Engineer: This site on a bacterial DUF2188 domain-containing protein is mostly beta strand, with greasy side chains lying among polar and charged ones. A binder has to suit both kinds of chemistry, and ours is a nanobody.

The target sequence is: MVSDAVELFVLRNGDRWTVMSDGIVRGRFDYKIDAEEAAIRMAKGARAKGRPSGVMSPDGGSQMRQVWPN

The starting nanobody is: QVQLVETGGGLVQAGGSLRLSCAASGNISSIKMTGWFRQAPGKQRELVAAIFDFGYTMYADSVKGRFTISRDNTKGSVYLQMNSLKPEDTAVYYCAASLKYQDLDKMEYWGRGTQVTVSS

This is the structural model for those sequences.
Amino acid sequence: MVSDAVELFVLRNGDRWTVMSDGIVRGRFDYKIDAEEAAIRMAKGARAKGRPSGVMSPDGGSQMRQVWPN
Amino acid sequence: QVQLVETGGGLVQAGGSLRLSCAASGNISSIKMTGWFRQAPGKQRELVAAIFDFGYTMYADSVKGRFTISRDNTKGSVYLQMNSLKPEDTAVYYCAASLKYQDLDKMEYWGRGTQVTVSS
Repeated sequence: MVSDAVELFVLRNGDRWTVMSDGIVRGRFDYKIDAEEAAIRMAKGARAKGRPSGVMSPDGGSQMRQVWPN
Repeated sequence: QVQLVETGGGLVQAGGSLRLSCAASGNISSIKMTGWFRQAPGKQRELVAAIFDFGYTMYADSVKGRFTISRDNTKGSVYLQMNSLKPEDTAVYYCAASLKYQDLDKMEYWGRGTQVTVSS
């Protein structure tokens, strides 16, 4: 695959949340909304550098949904 | 409710290849994430590669370009093709799976592991 897109994933870690990209944890947060906001900031940063990007987050725990861009 | 069994480990010379298989049984339709991890003596267990149920793959930097994770949707098996093996790849390799989208350090189900030994 030739995609150089930056996909950021919001993932649960016990009672907390992490942002992950390329198998690397980029941040840890107490609340899902904070993790999503941080992931969106990172995705916007990637776009500013010319890389396509997006943020994926679980929708109620059973589905992964793109939450940005929406 | 998920059981995982790894196969395909063994002894191989540097530069060689191995293909690991992870057979899953039980509630396999609910698996959201499957990963390969490895642990060398005296080291912490580390992620090698992971695949989500929707097809996205991730790799540790140390194996990018050499290892490929894939899934057979018909059998529900997950594979790790390991090419250009190096002595530092020597470890016990574990298959792990989760029924939730969660951090890879929180995988719920683990196999017993299979030994991979790469001789120089």

Analyst: Every structure and binding outcome here is a prediction from a modeled interface, with nothing measured. Residues are numbered sequentially along each chain, not by an antibody scheme.

Engineer: The first design combines Y101H and K106L in CDR3. The binder's Tyr101 rests against target Gln63 and Met64, and its Lys106 against target Asn13. Does predicted binding match, exceed or fall short of the start?

Analyst: It roughly matches, so the start remains the current lead. Both new residues keep those partners, though the pose shifts and binder Asp105 loses its hydrogen bond to target Asn13. Histidine's ring may stand in for tyrosine's.

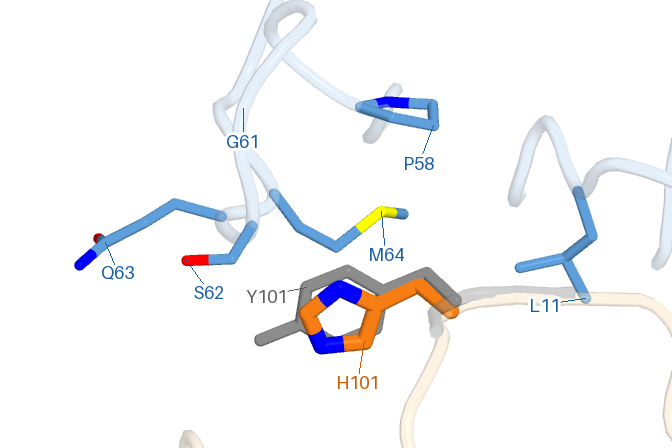
Y101H is shown with the old side chain gray, the new one orange, and target residues including Pro58, Gln63 and Met64 blue. The close-ups each come from a single predicted structure, whose polar contacts are dashed; a bond that most other predictions lack is treated as absent in the text.

Engineer: Next come Y56N and Y101K. Tyr56, in CDR2, lies against target Glu7 and Phe9, and Tyr101 against target Gln63 and Met64. Is this design predicted to outperform the current lead?

Analyst: No, it is predicted to do worse. No reliable pose emerges, so the new contacts are unknown. Losing two aromatic rings probably costs packing, but neither mutation can be blamed alone.

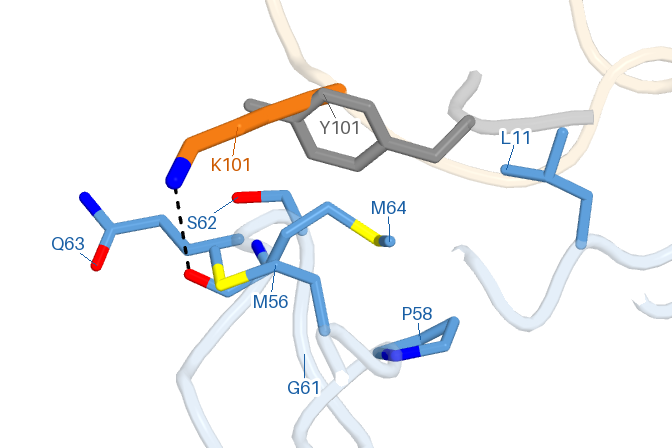
Y101K is shown with target Leu11, Met56, Pro58, Gln63 and Met64.

Engineer: Consider M33Q in CDR1 with F54P and M58L in CDR2. Met33 has no steady contact, Phe54 sits on target Met64, and Met58 grazes target Met20 and Gly23. Is modeled binding preserved, improved or reduced?

Analyst: Improved, and this becomes the current lead. Gln33 brushes target Leu11, Pro54 stays on target Met64, and Leu58 settles against target Phe9 and Met20. Binder Phe52 gains target Leu11 and Met64, binder Tyr56 trades target Glu7 for Met56, and binder Asp105 loses its bond to target Asn13. CDR2 seems to fit the hydrophobic patch better, though no single mutation can take the credit.

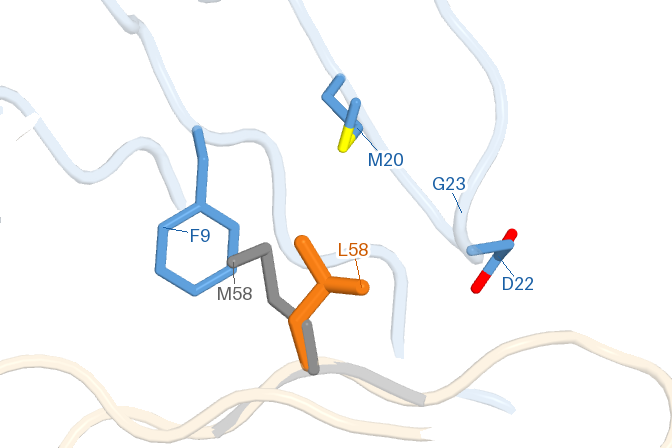
M58L is shown near target Phe9, Met20, Asp22 and Gly23, with the old binder laid onto the new pose.

Engineer: Now D53P, Y56E and T57R, all in CDR2. Asp53 skims target Met64, Thr57 skims target Phe9, and Tyr56 contacts target Phe9, Met56, Met64 and Arg65. Does expected binding hold level with the current lead, exceed it or fall short?

Analyst: It falls far short, with no dependable pose. A charge replacing a ring on that greasy patch is a plausible cause, although proline could also distort the loop.

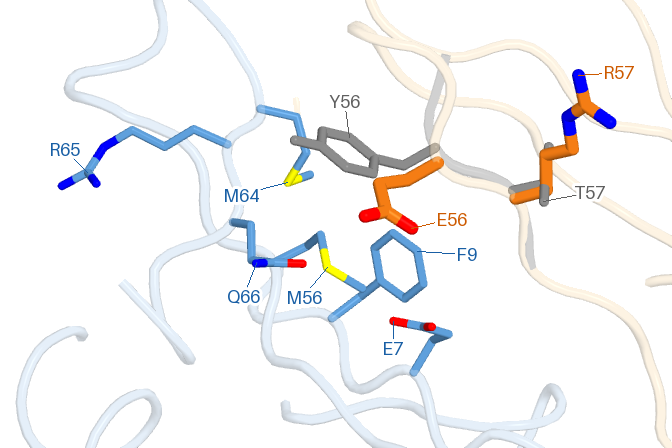
Y56E and T57R are laid onto the earlier pose near target Phe9, Met56, Met64 and Arg65.

Engineer: What about T57V alone, where the threonine only just reaches target Phe9? Is it fair to say this beats the current lead in predicted binding?

Analyst: No, they are on par, and Thr57 stays. Valine makes the same marginal contact. The two side chains are similar in shape, and the hydroxyl appears to matter little.

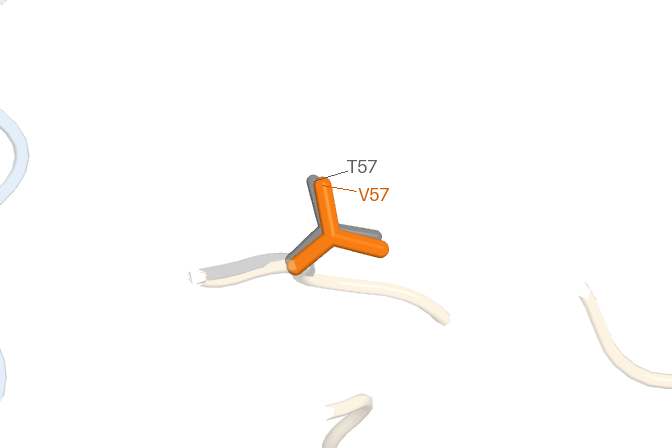
T57V is shown with no target residue close enough to draw.

Engineer: L104N changes a CDR3 leucine that leans on target Met20. Is predicted binding preserved, improved or reduced?

Analyst: Greatly reduced, and no trustworthy pose is found. The Met20 contact may be disturbed, but without a structure the cause is unclear, and one substitution cannot establish what this position needs.

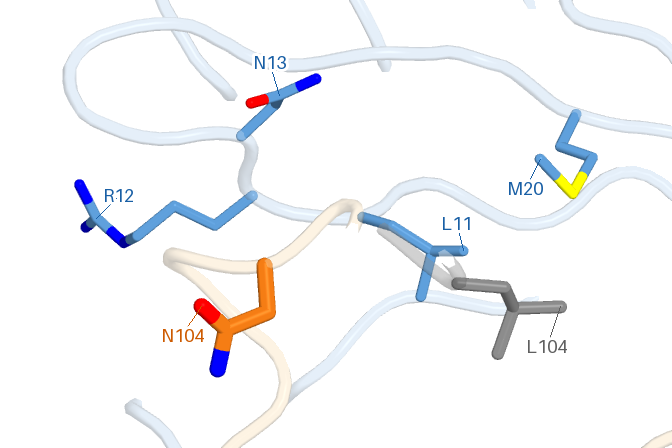
L104N is laid onto the earlier pose near target Leu11, Arg12, Asn13 and Met20.

Engineer: D103L is also in CDR3. Asp103 forms a backbone-to-backbone hydrogen bond with target Arg12, and both touches and hydrogen-bonds to target Asn13 and Thr18. Does the design retain, exceed or fall short of the current lead's modeled binding?

Analyst: It falls short by a wide margin and cannot be placed with confidence. Leucine is close to aspartate in size, but its side chain accepts no hydrogen bonds, which likely leaves this polar spot unsatisfied.

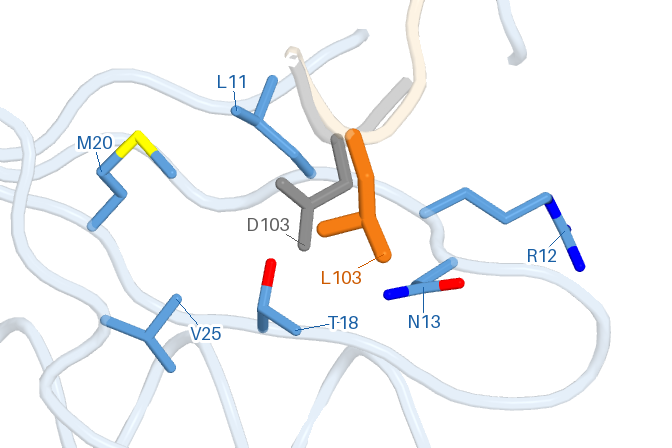
D103L is laid onto the earlier pose near target Arg12, Asn13 and Thr18.

Engineer: Y56F removes the hydroxyl from the CDR2 ring that meets target Phe9, Met56, Met64 and Arg65. Is it expected to outperform the current lead?

Analyst: Yes, it is, and Phe56 is carried forward. It has the same neighbors, so the contacts alone do not explain the gain. Perhaps this largely nonpolar patch suits a ring with no hydroxyl to pull out of water.

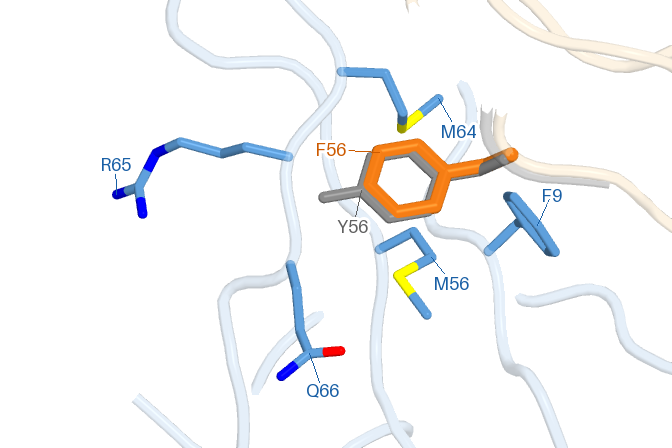
Y56F is shown with target Phe9, Met56, Met64, Arg65 and Gln66.

Engineer: Q102G removes a CDR3 side chain at a position in light contact with target Leu11 and Arg12. Is computed binding preserved, improved or reduced?

Analyst: Sharply reduced. Gly102 still grazes both, and binder Asp53 gains a backbone hydrogen bond with target Met64. However, binder Asp103 loses its bond and packing with target Thr18, and binder Lys106 leaves target Asn13. Glycine's flexibility may loosen the loop that positions them.

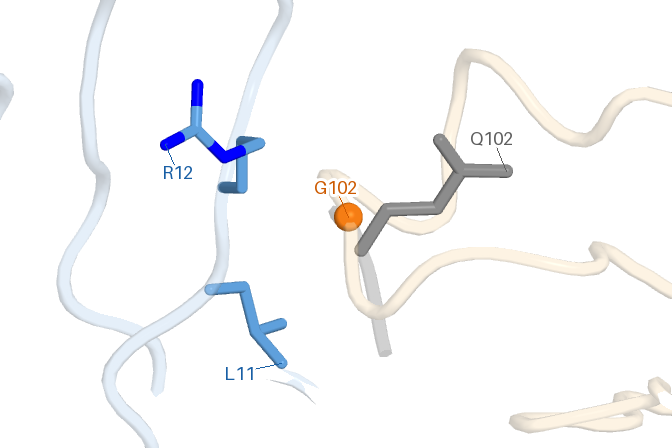
Q102G is shown with target Leu11 and Arg12.

Engineer: Take D103N with D105R. Binder Asp103 bonds to target Arg12, Asn13 and Thr18, while Asp105 just brushes that asparagine. Does predicted binding equal, exceed or fall short of the current lead's?

Analyst: It falls far short, with no reliable pose. The loop loses two negative charges and gains a positive one near target Arg12, which could be repulsive. The two mutations' effects cannot be separated.

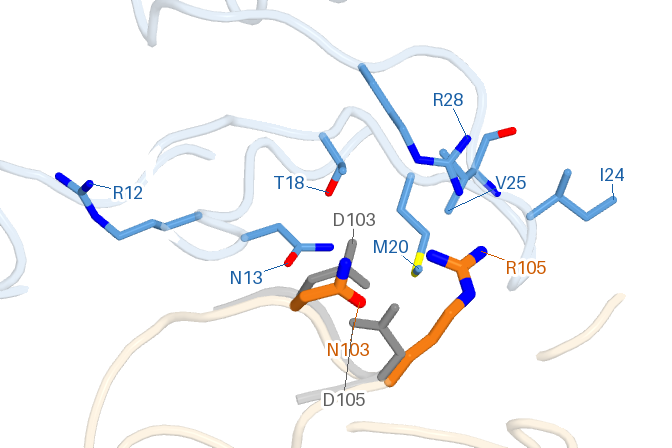
D103N and D105R are laid onto the earlier pose near target Arg12, Asn13, Thr18 and Arg28.

Engineer: Next is Y101S. In the current lead, Tyr101 lies against target Pro58, Gly61, Gln63 and Met64, and hydrogen-bonds to the Met64 backbone. Does serine give better modeled binding?

Analyst: No, far worse. The pose shifts, and Ser101 merely skims target Arg12. Binder Leu104 comes off target Met20, while binder Lys64 moves away from the like charge of target Arg51. Serine is probably too small to fill the ring's place.

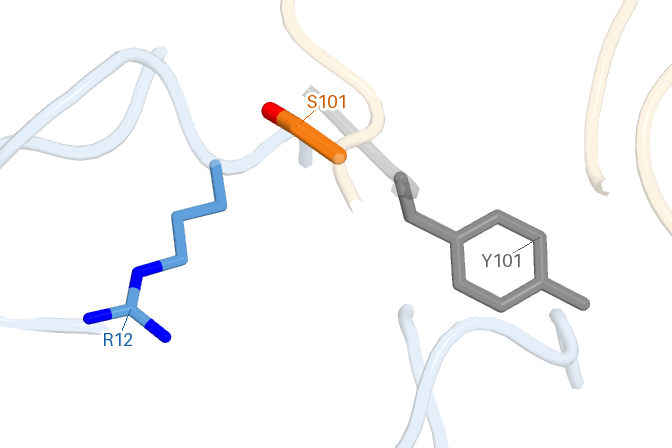
Y101S is shown near target Arg12, with the old binder laid onto the new pose.

Engineer: K32N in CDR1 comes with Q102D and D105Y in CDR3. The old contacts are all faint: Lys32 with target Gly61 and Ser62, Gln102 with target Leu11 and Arg12, and Asp105 with target Asn13. Is expected binding preserved, improved or reduced?

Analyst: Heavily reduced, and no pose is convincing. Such faint contacts do not explain the loss. One or more of these residues may help shape the binder's loops.

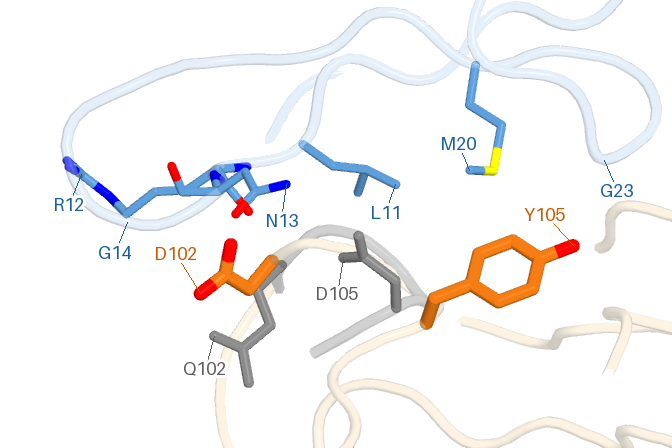
Q102D and D105Y are laid onto the earlier pose near target Leu11, Arg12 and Asn13.

Engineer: In CDR2, consider F56D and L58Q. Phe56 covers target Phe9, Met56, Met64 and Arg65, and Leu58 meets target Phe9 and Met20. Does the design retain, exceed or fall short of the current lead's predicted binding?

Analyst: It falls well short, a large loss with no dependable pose. Together the mutations put polar groups against hydrophobic surface, where they would likely shed water with little in return.

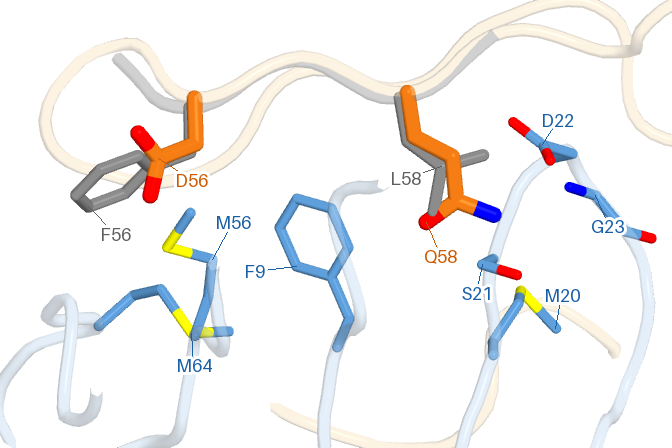
F56D and L58Q are laid onto the earlier pose near target Phe9, Met20, Met56 and Met64.

Engineer: Y101F changes the CDR3 tyrosine that contacts target Pro58, Gly61, Gln63 and Met64 and bonds to the Met64 backbone. Is it predicted to outperform the current lead?

Analyst: Yes, and it becomes the current lead. Phe101 gives up that hydrogen bond but keeps the packing and adds target Ser62. Binder Asp53 now pairs backbone to backbone with target Met64. The ring seems to be what matters, and the new bond may compensate for the old.

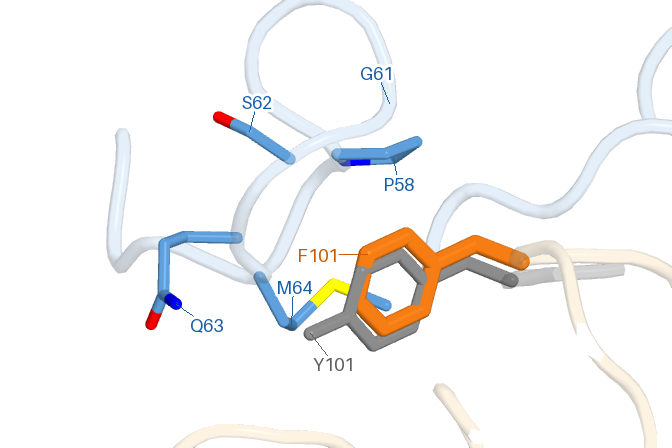
Y101F is shown with target Pro58, Gly61, Ser62, Gln63 and Met64.

Engineer: D103E keeps the charge and adds one carbon to the binder residue bonded to target Arg12, Asn13 and Thr18. Is modeled binding preserved, improved or reduced?

Analyst: Greatly reduced. The binder takes a different pose, with Glu103 against target Val25 in place of its former partners. Charge alone appears insufficient, and the hydrogen bonds probably depend on aspartate's shorter reach.

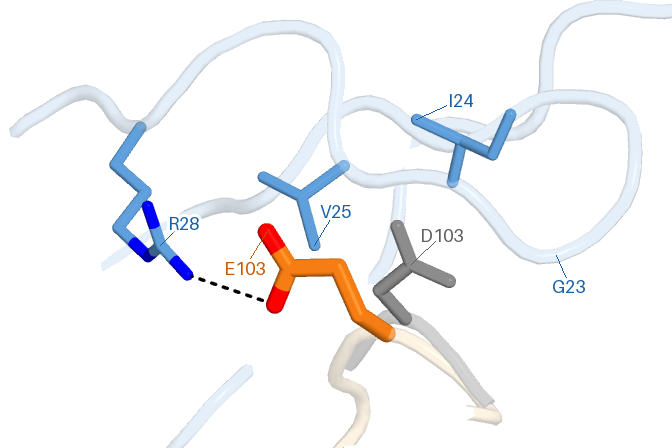
D103E is shown near target Gly23, Ile24, Val25 and Arg28, with the old binder laid onto the new pose.

Engineer: Now L58M with L104D. The binder's Leu58 rests on target Phe9 and Met20, and its Leu104 on that same Met20. Does computed binding match, exceed or fall short of the current lead's?

Analyst: It exceeds it, and both mutations are kept. Met58, the starting residue restored, contacts target Phe9, Met20 and Ser21, while Asp104 only grazes target Met20 and Gly23. Binder Phe101 gains a backbone hydrogen bond with target Arg12, and framework Asp61 loses one with target Asp22. CDR3 may sit better along the strand, but neither mutation is isolated, and the contacts do not explain why aspartate is accepted here when asparagine fares so poorly.

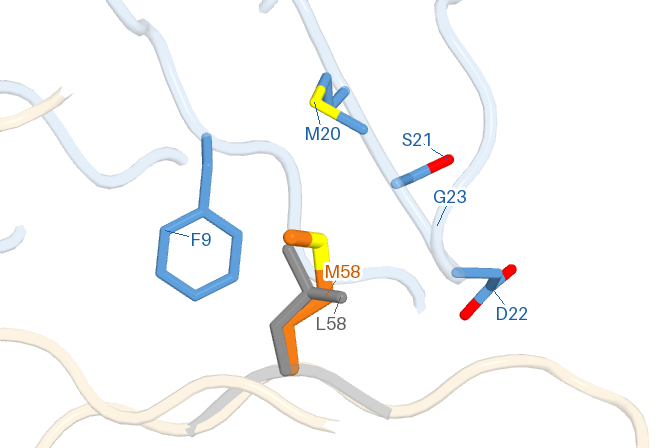
L58M is shown with target Phe9, Met20, Ser21, Asp22 and Gly23.

Engineer: Q102W puts tryptophan where the CDR3 glutamine lightly touches target Leu11 and Arg12. Is it expected to bind better than the current lead?

Analyst: No, it is expected to bind far worse, and no reliable pose emerges. The bulky ring may crowd the interface or reshape the loop, consistent with glycine also being poorly tolerated here.

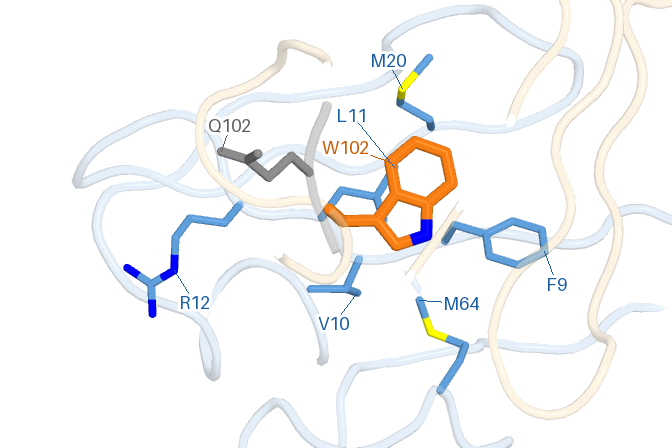
Q102W is laid onto the earlier pose near target Phe9, Leu11, Arg12 and Met20.

Engineer: Which design is best overall?

Analyst: The one carrying M33Q, F54P, Y56F, Y101F and L104D. Its predicted binding is far better than the start's, and its interface is modeled with confidence.

Its sequence is: QVQLVETGGGLVQAGGSLRLSCAASGNISSIKQTGWFRQAPGKQRELVAAIFDPGFTMYADSVKGRFTISRDNTKGSVYLQMNSLKPEDTAVYYCAASLKFQDDDKMEYWGRGTQVTVSS

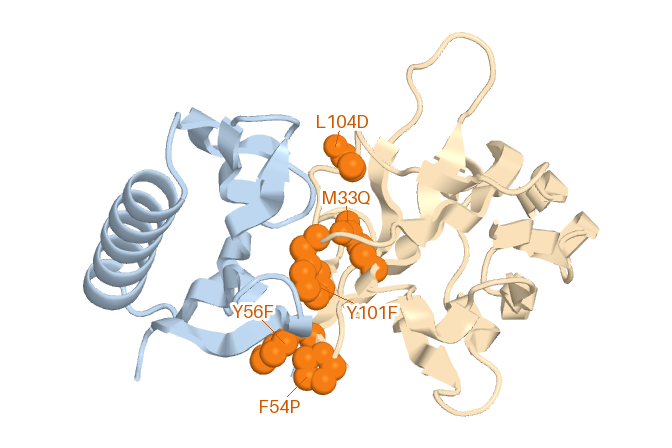
The final complex is shown with the target pale blue, the binder pale orange, and side chains that differ from the start as orange spheres.

Engineer: What does this target want from a binder?

Analyst: The predictions favor a hydrophobic CDR2 face, with Phe52, Pro54, Phe56 and Met58 covering the patch formed by target Phe9, Leu11, Met20, Met56 and Met64. They also favor a ring at binder position 101, against target Pro58 and Gly61 through Met64. Phenylalanine is preferred to tyrosine at both 56 and 101, while methionine and leucine each appear at 58 in improved designs.

On the polar side, they favor binder Asp103 bonded to target Arg12, Asn13 and Thr18, with Gln102 kept beside it despite its slight contact. Backbone hydrogen bonds from binder Asp53 to target Met64 and from binder Phe101 to target Arg12 accompany that arrangement. Binder position 57 accepts valine, and Asp104 is supported only together with Met58.

The changes to avoid, by these predictions, are serine at 101, glycine or tryptophan at 102, asparagine at 104, and replacing Asp103, even with glutamate. Designs with asparagine or an acid at 56 also fare poorly, though each carries other mutations too.